Editing a nanobody against a DUF2794 protein

The target is a DUF2794 domain-containing protein from Alphaproteobacteria.

Target sequence: MQTVSPTARPKPEPVMWTRRELDTILRVYGRFVAQGEWKDYAIDGLRTEAVFSIFRRHSEMPMFSVIKTPADANRQGQFKVVSVSGQILKRGHDLTQVMTVFDKKKFRVID

Starting nanobody, numbered sequentially along the chain: QVQLQESGGGLVQPGGSLRLSCAASGTTDSLFYAGWYRQAPGKERELVASIAGPGFTKYAESVEGRFTISRDNVKNTLYLQMNSLKPEDTAMYYCRDDLDNSWGQGTQVTVSS

Folding the sequences together gives this model.
Amino acid sequence: MQTVSPTARPKPEPVMWTRRELDTILRVYGRFVAQGEWKDYAIDGLRTEAVFSIFRRHSEMPMFSVIKTPADANRQGQFKVVSVSGQILKRGHDLTQVMTVFDKKKFRVID
Amino acid sequence: QVQLQESGGGLVQPGGSLRLSCAASGTTDSLFYAGWYRQAPGKERELVASIAGPGFTKYAESVEGRFTISRDNVKNTLYLQMNSLKPEDTAMYYCRDDLDNSWGQGTQVTVSS
């Protein structure tokens, strides 16, 4: 005997950013917005990962993605930064440390 | 668990204005990363506006310049001021807390003459 009820459906359990994680990302993001290089962002929770996407207004594709994949926490780290081409630019266990990839000269607007 | 309640929808003529409110309860740290979404019949839910903790805001191109998102952190309330409303703005409007993946039940906005 089976009832048709919306409350019986499985709930998805997406991977979400914590507030502290998003605050960390947005501190870096804010510096690049002030320089005019980063115009837009998106925050997504997916089945296996949380994604913070970074956009330049001249492109509809994300220029960078900051990704948390909890399944990788016991391997090379759950955090990574990925370019538009899919290249992993930096990964690790500590989000603040991974975000330092953007401190390198090649990502600064001045050049 | 955050509970979200939208209000402020209604029937309005083209060119009119409405202010939507989303009240959060169940926690003191809600709606810091949050947004308004809308869904017209037969369409997918789409982002209308979002706000992120340090005060970054983002708008769908179709509403930029007409809608303003804001947040009252003391009242735990997210607002959407909608000006110069058009028939294509007709939809059910939903509030979402990005940190809790919580949605409200929605408030209907209908723009027609």
């Amino acid at each position: 005997m089976q009832t048709v009820s919306p409350t019986a459906r499985p709930k998805p359990e997406p991977v979400m950013w914590t507030r502290r994680e998003l605050d960390t990302i947005l501190r870096v993001y804010g510096r690049f917005v002030a320089q005019g290089e980063w115009k837009d962002y998106a925050i997504d929770g997916l089945r296996t990962e949380a994604v913070f996407s970074i956009f330049r207004r001249h492109s509809e594709m994300p220029m960078f993605s900051v990704i948390k994949t909890p399944a990788d926490a016991n391997r090379q780290g759950q955090f990574k930064v990925v370019s538009v081409s899919g290249q992993i630019l930096k990964r690790g266990h500590d989000l603040t440390q991974v975000m330092t990839v953007f401190d390198k000269k090649k990502f600064r607007v001045i050049d | 668990q955050v509970q979200l309640q939208e209000s402020g929808g209604g029937l309005v003529q083209p060119g009119g204005s409405l202010r939507l409110s989303c009240a959060a309860s169940g926690t003191t740290d809600s709606l810091f990363y949050a947004g308004w979404y809308r869904q017209a019949p037969g369409k997918e839910r789409e982002l209308v506006a979002s706000i992120a903790g340090p005060g970054f805001t983002k708008y769908a191109e179709s509403v930029e310049g007409r809608f303003t998102i804001s947040r009252d952190n003391v009242k735990n309330t997210l607002y959407l001021q909608m000006n110069s409303l058009k028939p294509e703005d007709t939809a059910m409007y939903y509030c979402r807390d990005d940190l809790d993946n919580s949605w409200g039940q929605g408030t209907q906005v209908t723009v027609s003459s």

All structures and effects described here are a model's predictions, and none has been checked by experiment.

Round 1 makes the edit Y33Q in the binder's CDR1. The substitution reduces predicted affinity relative to the starting design, which is our baseline. An aromatic ring gives way to a flexible amide, but the model cannot reliably place either version on the target, so no particular contact can be blamed.

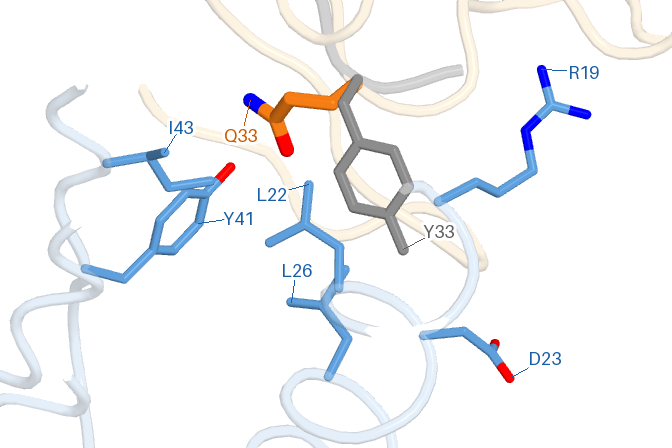
Y33Q near the target's R19, L22, D23, L26, Y41 and I43, with the old side chain in gray, the new one in orange and target residues in blue. In every panel, a dashed line is a polar contact in that particular model; the discussion ignores those that don't recur across predictions.

Round 2 combines Y33D in CDR1, A52Y in CDR2, and R96Q and L99W in CDR3. For this set, the model expects binding to fall. The edits shift charge and add bulky rings, and with the binder's position still uncertain, their effects cannot be separated.

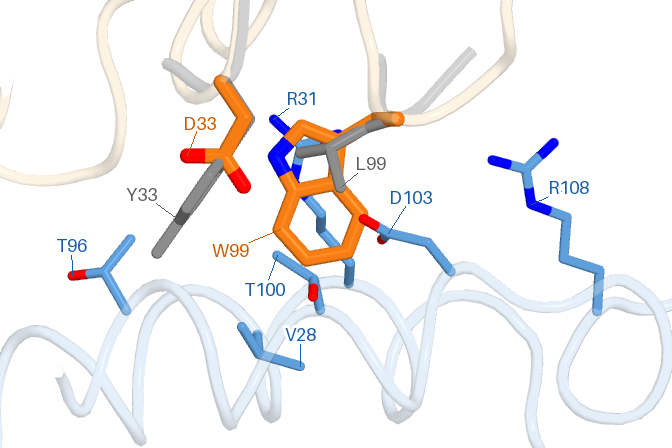
L99W and Y33D, with the old binder overlaid on the new pose, near the target's V28, R31, T96, T100, D103 and R108.

Round 3 tries D29L in CDR1. Basically, it pushes predicted binding downward. Leucine replaces a negative charge with a greasy side chain of similar size, but there is no dependable interface to show why that matters.

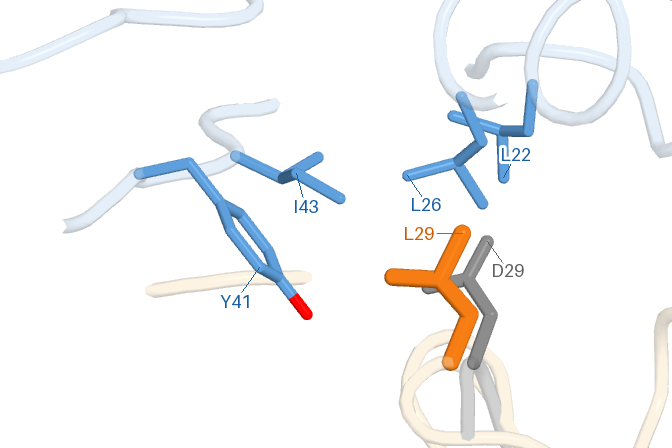
D29L, with the old binder overlaid on the new pose, near the target's L22, L26, Y41 and I43.

Round 4 is I51F, at the start of CDR2. This substitution lowers modelled affinity. The position often faces into a nanobody's own core, where a larger ring could disturb the loop, though without a settled pose that is only a guess.

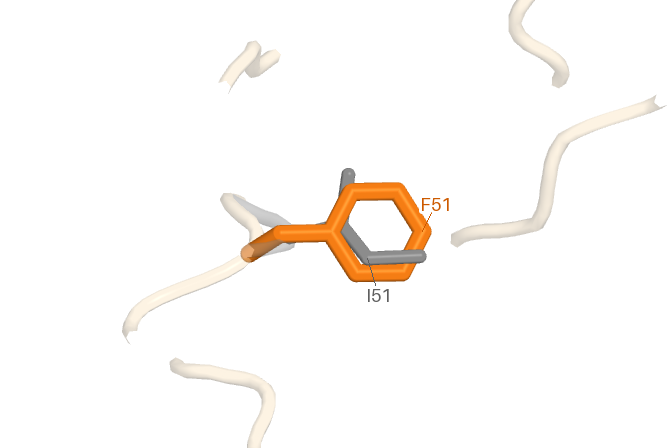
I51F, with the old binder overlaid on the new pose and no target residue close enough to draw.

Round 5 changes CDR2 with F56N. The model expects binding to weaken. A large hydrophobic ring becomes a small polar group, and again neither version docks convincingly enough to reveal what is lost.

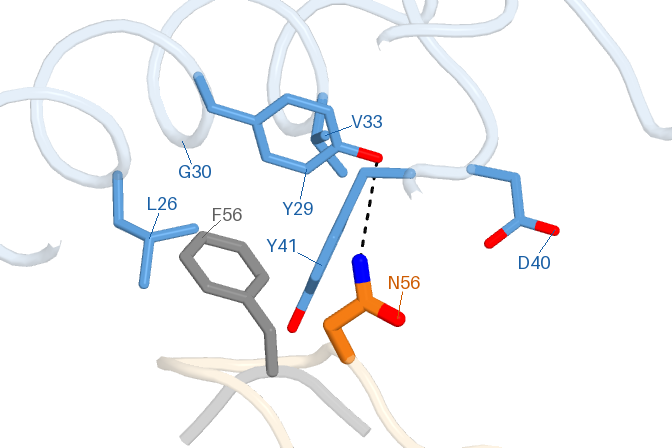
F56N near the target's L26, Y29, G30, V33, D40 and Y41.

Round 6 pairs F32W and Y33L in CDR1 with I51Q and P54L in CDR2. Together they push predicted binding down. Both loops are reshaped at once, and the placement remains too uncertain to single out a cause.

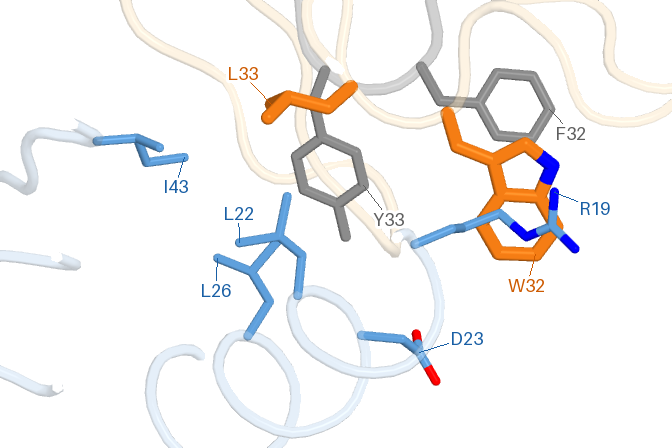
Y33L and F32W near the target's R19, L22, D23, L26 and I43.

Round 7 brings S50F, P54S and F56M to CDR2 and D98I to CDR3. The combination reduces computed affinity. There are still no trustworthy contacts to interpret, and the starting design remains the baseline.

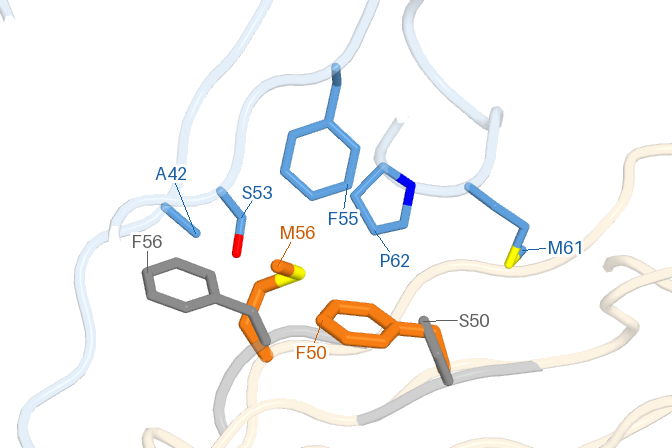
F56M and S50F, with the old binder overlaid on the new pose, near the target's A42, S53, F55, M61 and P62.

Round 8 makes the edit S30G in CDR1. For S30G, the model expects binding to rise, and this design becomes the baseline. The glycine has no lasting contact with the target, so contacts alone don't explain the gain. Glycine allows backbone angles that other residues resist, and it may let CDR1 take a better-fitting shape.

The binder now has a pose we can read. Its D29 and F32 meet the target's helical R19, its F56 rests against the helical L26, Y29 and G30, and its K58 reaches D40 and Y41 on a target strand.

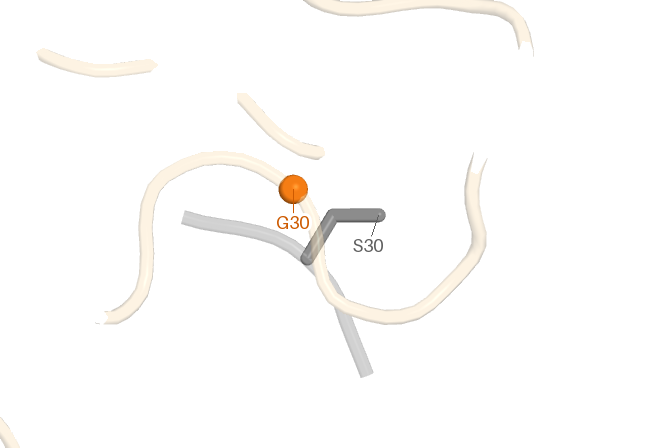
S30G, with no target residue close enough to draw.

Round 9 tries D29E in CDR1. Basically, it moves predicted binding nowhere. The aspartate forms a salt bridge with the target's R19, while the longer glutamate simply lies against that arginine. This suggests that the exact geometry of the charge pair is not critical. The baseline keeps D29.

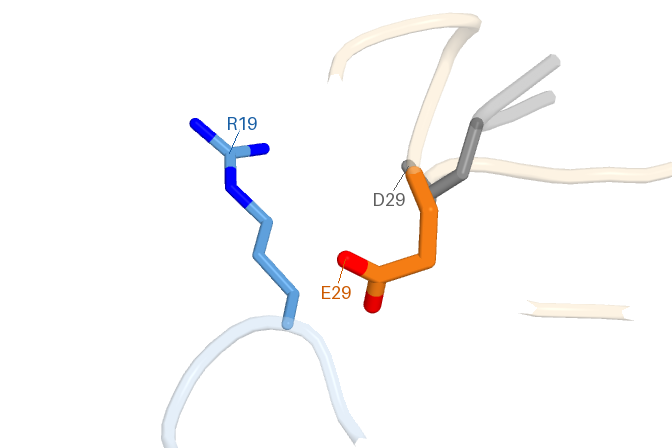
D29E beside the target's R19.

Round 10 combines F56L and K58L in CDR2 with D98L and D100W in CDR3. These substitutions sharply reduce predicted affinity, and the model can no longer place the binder reliably. In the baseline, F56 covers the target's L26, Y29 and G30. The binder's K58 forms a salt bridge with the target's D40, leans on Y41 and hydrogen-bonds to its backbone. The binder's D98 only grazes the target's M16 and I43, and D100 only M16. The CDR2 edits disturb the more substantial contacts, so they are the likelier culprits, but neither is tested alone.

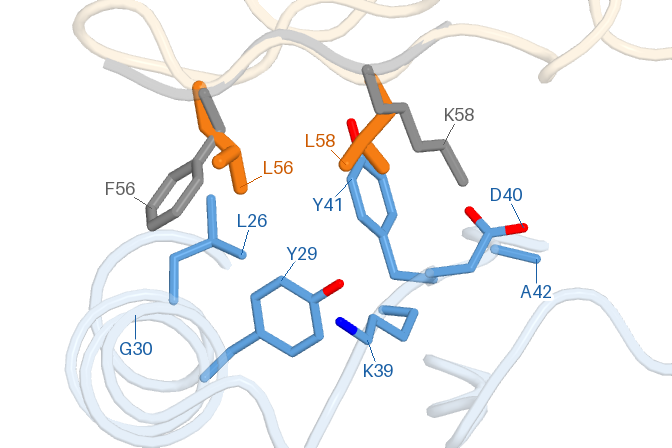
K58L and F56L, overlaid on the earlier pose, near the target's L26, Y29, G30, K39, D40, Y41 and A42.

Round 11 makes F32I in CDR1, F56L and K58F in CDR2, and R96L in CDR3. The model expects binding to fall steeply, and the pose again becomes uncertain. The baseline's F32 lies along the target's R19, while its R96 just brushes I43. As in round 10, the ring at binder position 56 and the charge facing the target's D40 go together. That strengthens the suspicion around this pair, although F32I could also contribute.

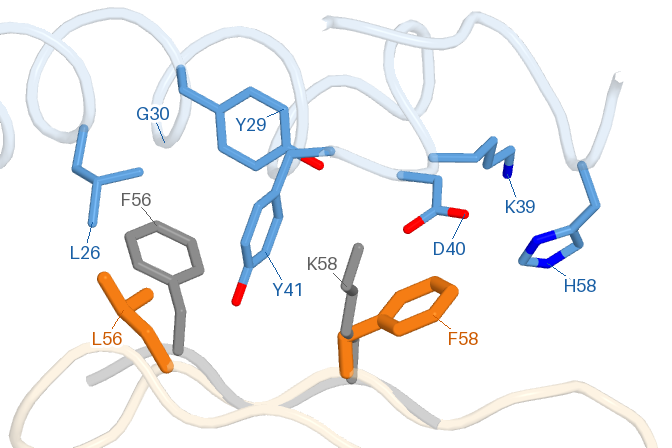
F56L and K58F, overlaid on the earlier pose, near the target's L26, Y29, G30, K39, D40, Y41 and H58.

Round 12 introduces T28D and D29E in CDR1, K58R in CDR2 and D98F in CDR3. The set pushes predicted binding upward, and all four edits enter the baseline. Binder position 28 stays clear of the target before and after. E29 trades the salt bridge to the target's R19 for close contact and a backbone hydrogen bond. R58 keeps the positive charge and the interactions with the target's Y41, though here it rests against D40 without a salt bridge. F98 settles onto the target's I43, which the aspartate hardly reached.

Unedited binder residues gain contacts too: Y33 with the target's R19, F56 with V33, and S50 with Y41 through a backbone hydrogen bond. The binder seems to sit more snugly overall, but no single edit can take the credit.

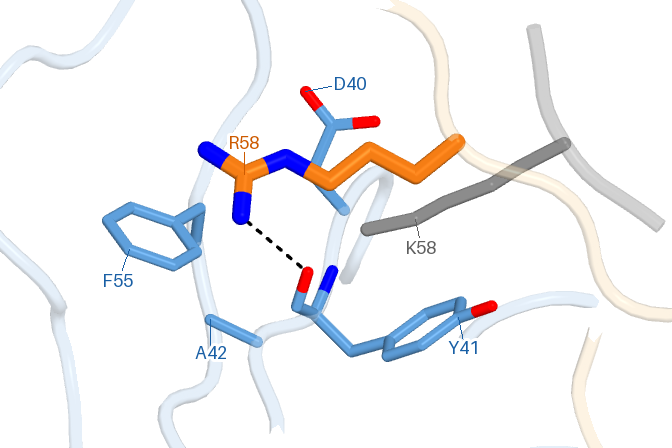
K58R near the target's D40, Y41, A42 and F55.

Round 13 reverses one of those edits with F98D. The substitution is neutral with respect to predicted affinity. The ring's contact with the target's I43 dwindles to a light touch on M16 and I43, and the binder's E29 loosens against R19. A hydrophobic ring beside an isoleucine looks useful, yet this reversal suggests it contributed little to round 12. The baseline retains F98.

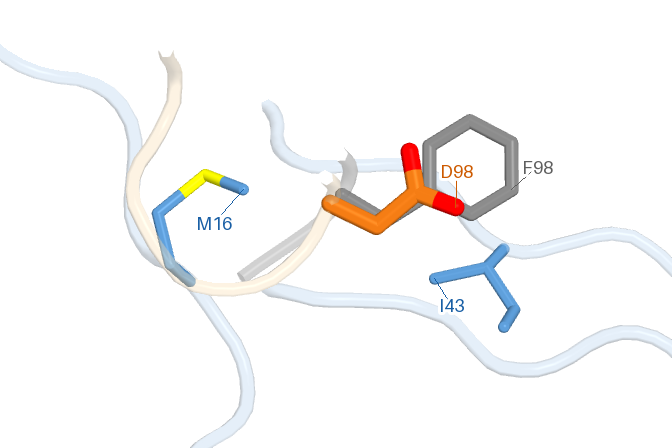
F98D near the target's M16 and I43.

Round 14 tries F56Y in CDR2. For this edit, the model expects binding to drop, and it loses confidence in the pose. The phenylalanine nestles among the target's L26, Y29, G30 and V33, and its backbone hydrogen-bonds to Y41. Tyrosine adds only a hydroxyl, but this largely nonpolar patch may offer neither room nor a partner for it. Asparagine also fared worse here in round 5, consistent with a site that prefers a plain hydrophobic ring.

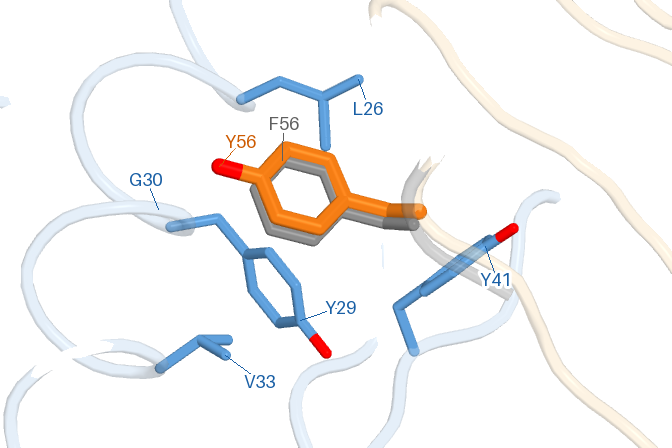
F56Y near the target's L26, Y29, G30, V33 and Y41.

Round 15 joins F56K in CDR2 with R96L, F98N and L99I in CDR3. Basically, the group pushes predicted binding far downward, leaving no reliable pose. In the baseline, R96 makes no persistent target contact, F98 meets the target's I43, and L99 sits against T18 and R19. Putting a charged lysine into F56's nonpolar patch is a plausible cause, though the CDR3 edits may share the blame.

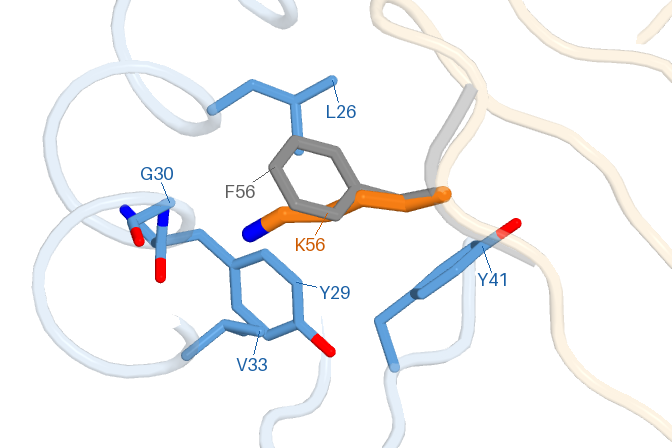
F56K, overlaid on the earlier pose, near the target's L26, Y29, G30, V33 and Y41.

Round 16 makes the edit A52V in CDR2. This substitution greatly enhances predicted affinity and joins the baseline. Alanine reaches only the target's Y41, whereas valine also touches L26 and I43. Its extra methyl groups appear to fill a hydrophobic gap between helix and strand. Size may matter, since the much larger tyrosine was part of round 2's losing set, although that test was far from clean.

CDR1 rearranges as well. The binder's F32 gains contact with the target's L22, D23 and L26, while Y33 gives up its contact with R19 and its hydrogen bonds to D23. Closer nonpolar packing seems to be worth more here than those polar bonds.

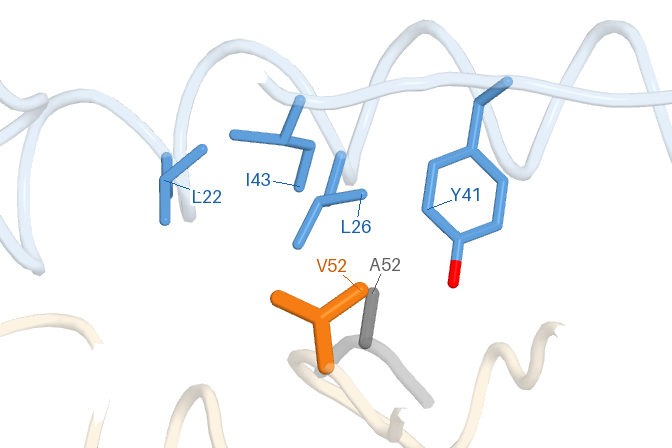
A52V near the target's L22, L26, Y41 and I43.

Round 17 combines F32Y in CDR1, V52A and R58K in CDR2, and F98D in CDR3. The model expects binding to fall a long way, so the baseline stands. Y32 keeps only the target's R19, losing L22, D23 and L26, and A52 retreats to Y41 alone. K58 holds on to the target's Y41 but lacks the salt bridge to D40 that R58 makes in the current baseline. Binder position 98 merely skims the target's M16 either way.

Elsewhere, the binder's Y33 regains its hydrogen bonds to the target's D23 and swaps I43 for L26, while F56 loses its packing against Y41. Much of this undoes round 16, which points to V52A, but the other edits cannot be excluded.

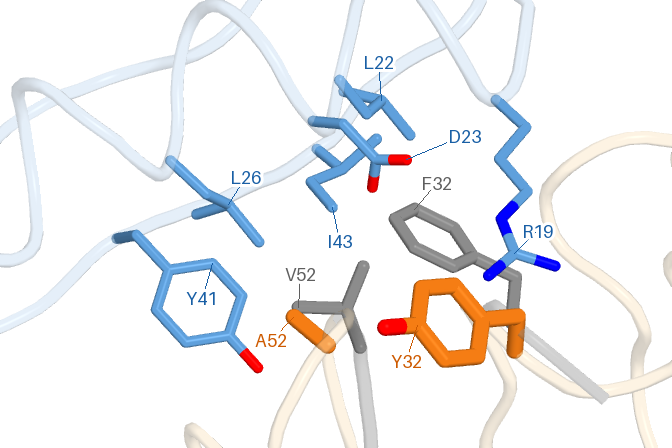
F32Y and V52A near the target's R19, L22, D23, L26, Y41 and I43.

The best design overall comes from round 16 and carries T28D, D29E, S30G, A52V, K58R and D98F. It has a confidently modelled interface and is predicted to bind far better than the start.

Final sequence: QVQLQESGGGLVQPGGSLRLSCAASGTDEGLFYAGWYRQAPGKERELVASIVGPGFTRYAESVEGRFTISRDNVKNTLYLQMNSLKPEDTAMYYCRDFLDNSWGQGTQVTVSS

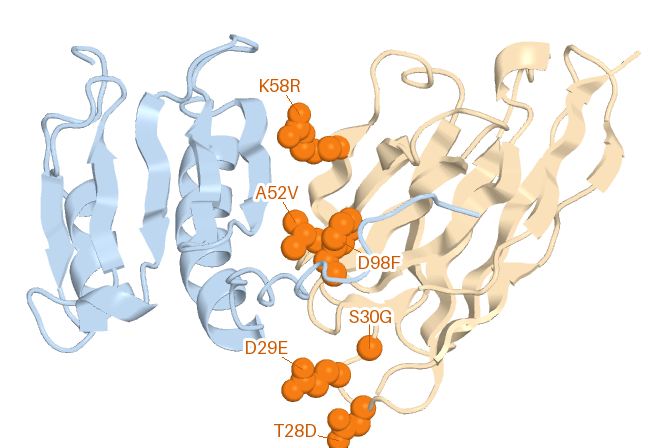
The final complex, with the target in pale blue, the binder in pale orange and the side chains that differ from the start as orange spheres.

The predictions favor a binder that covers the hydrophobic surface running from the target's helical L22 and L26 to Y41 and I43 on the strand. The clearest preferences are in CDR2: a compact, branched valine at position 52 to bridge L26, Y41 and I43, and phenylalanine at 56 against L26, Y29, G30 and Y41. The binder's F32, Y33, P54 and L99 complete this cover with ring-shaped or aliphatic side chains.

At the edges, the model favors a positive residue at binder position 58, facing the target's D40 and Y41, and either aspartate or glutamate at 29, beside R19. Glycine at binder position 30 helps without steady contact, while 98 accepts phenylalanine or aspartate about equally. The predictions argue against polar groups at 56, even a single hydroxyl, against shrinking 52 back to alanine, and, less certainly, against replacing the charge at 58 with a hydrophobic side chain.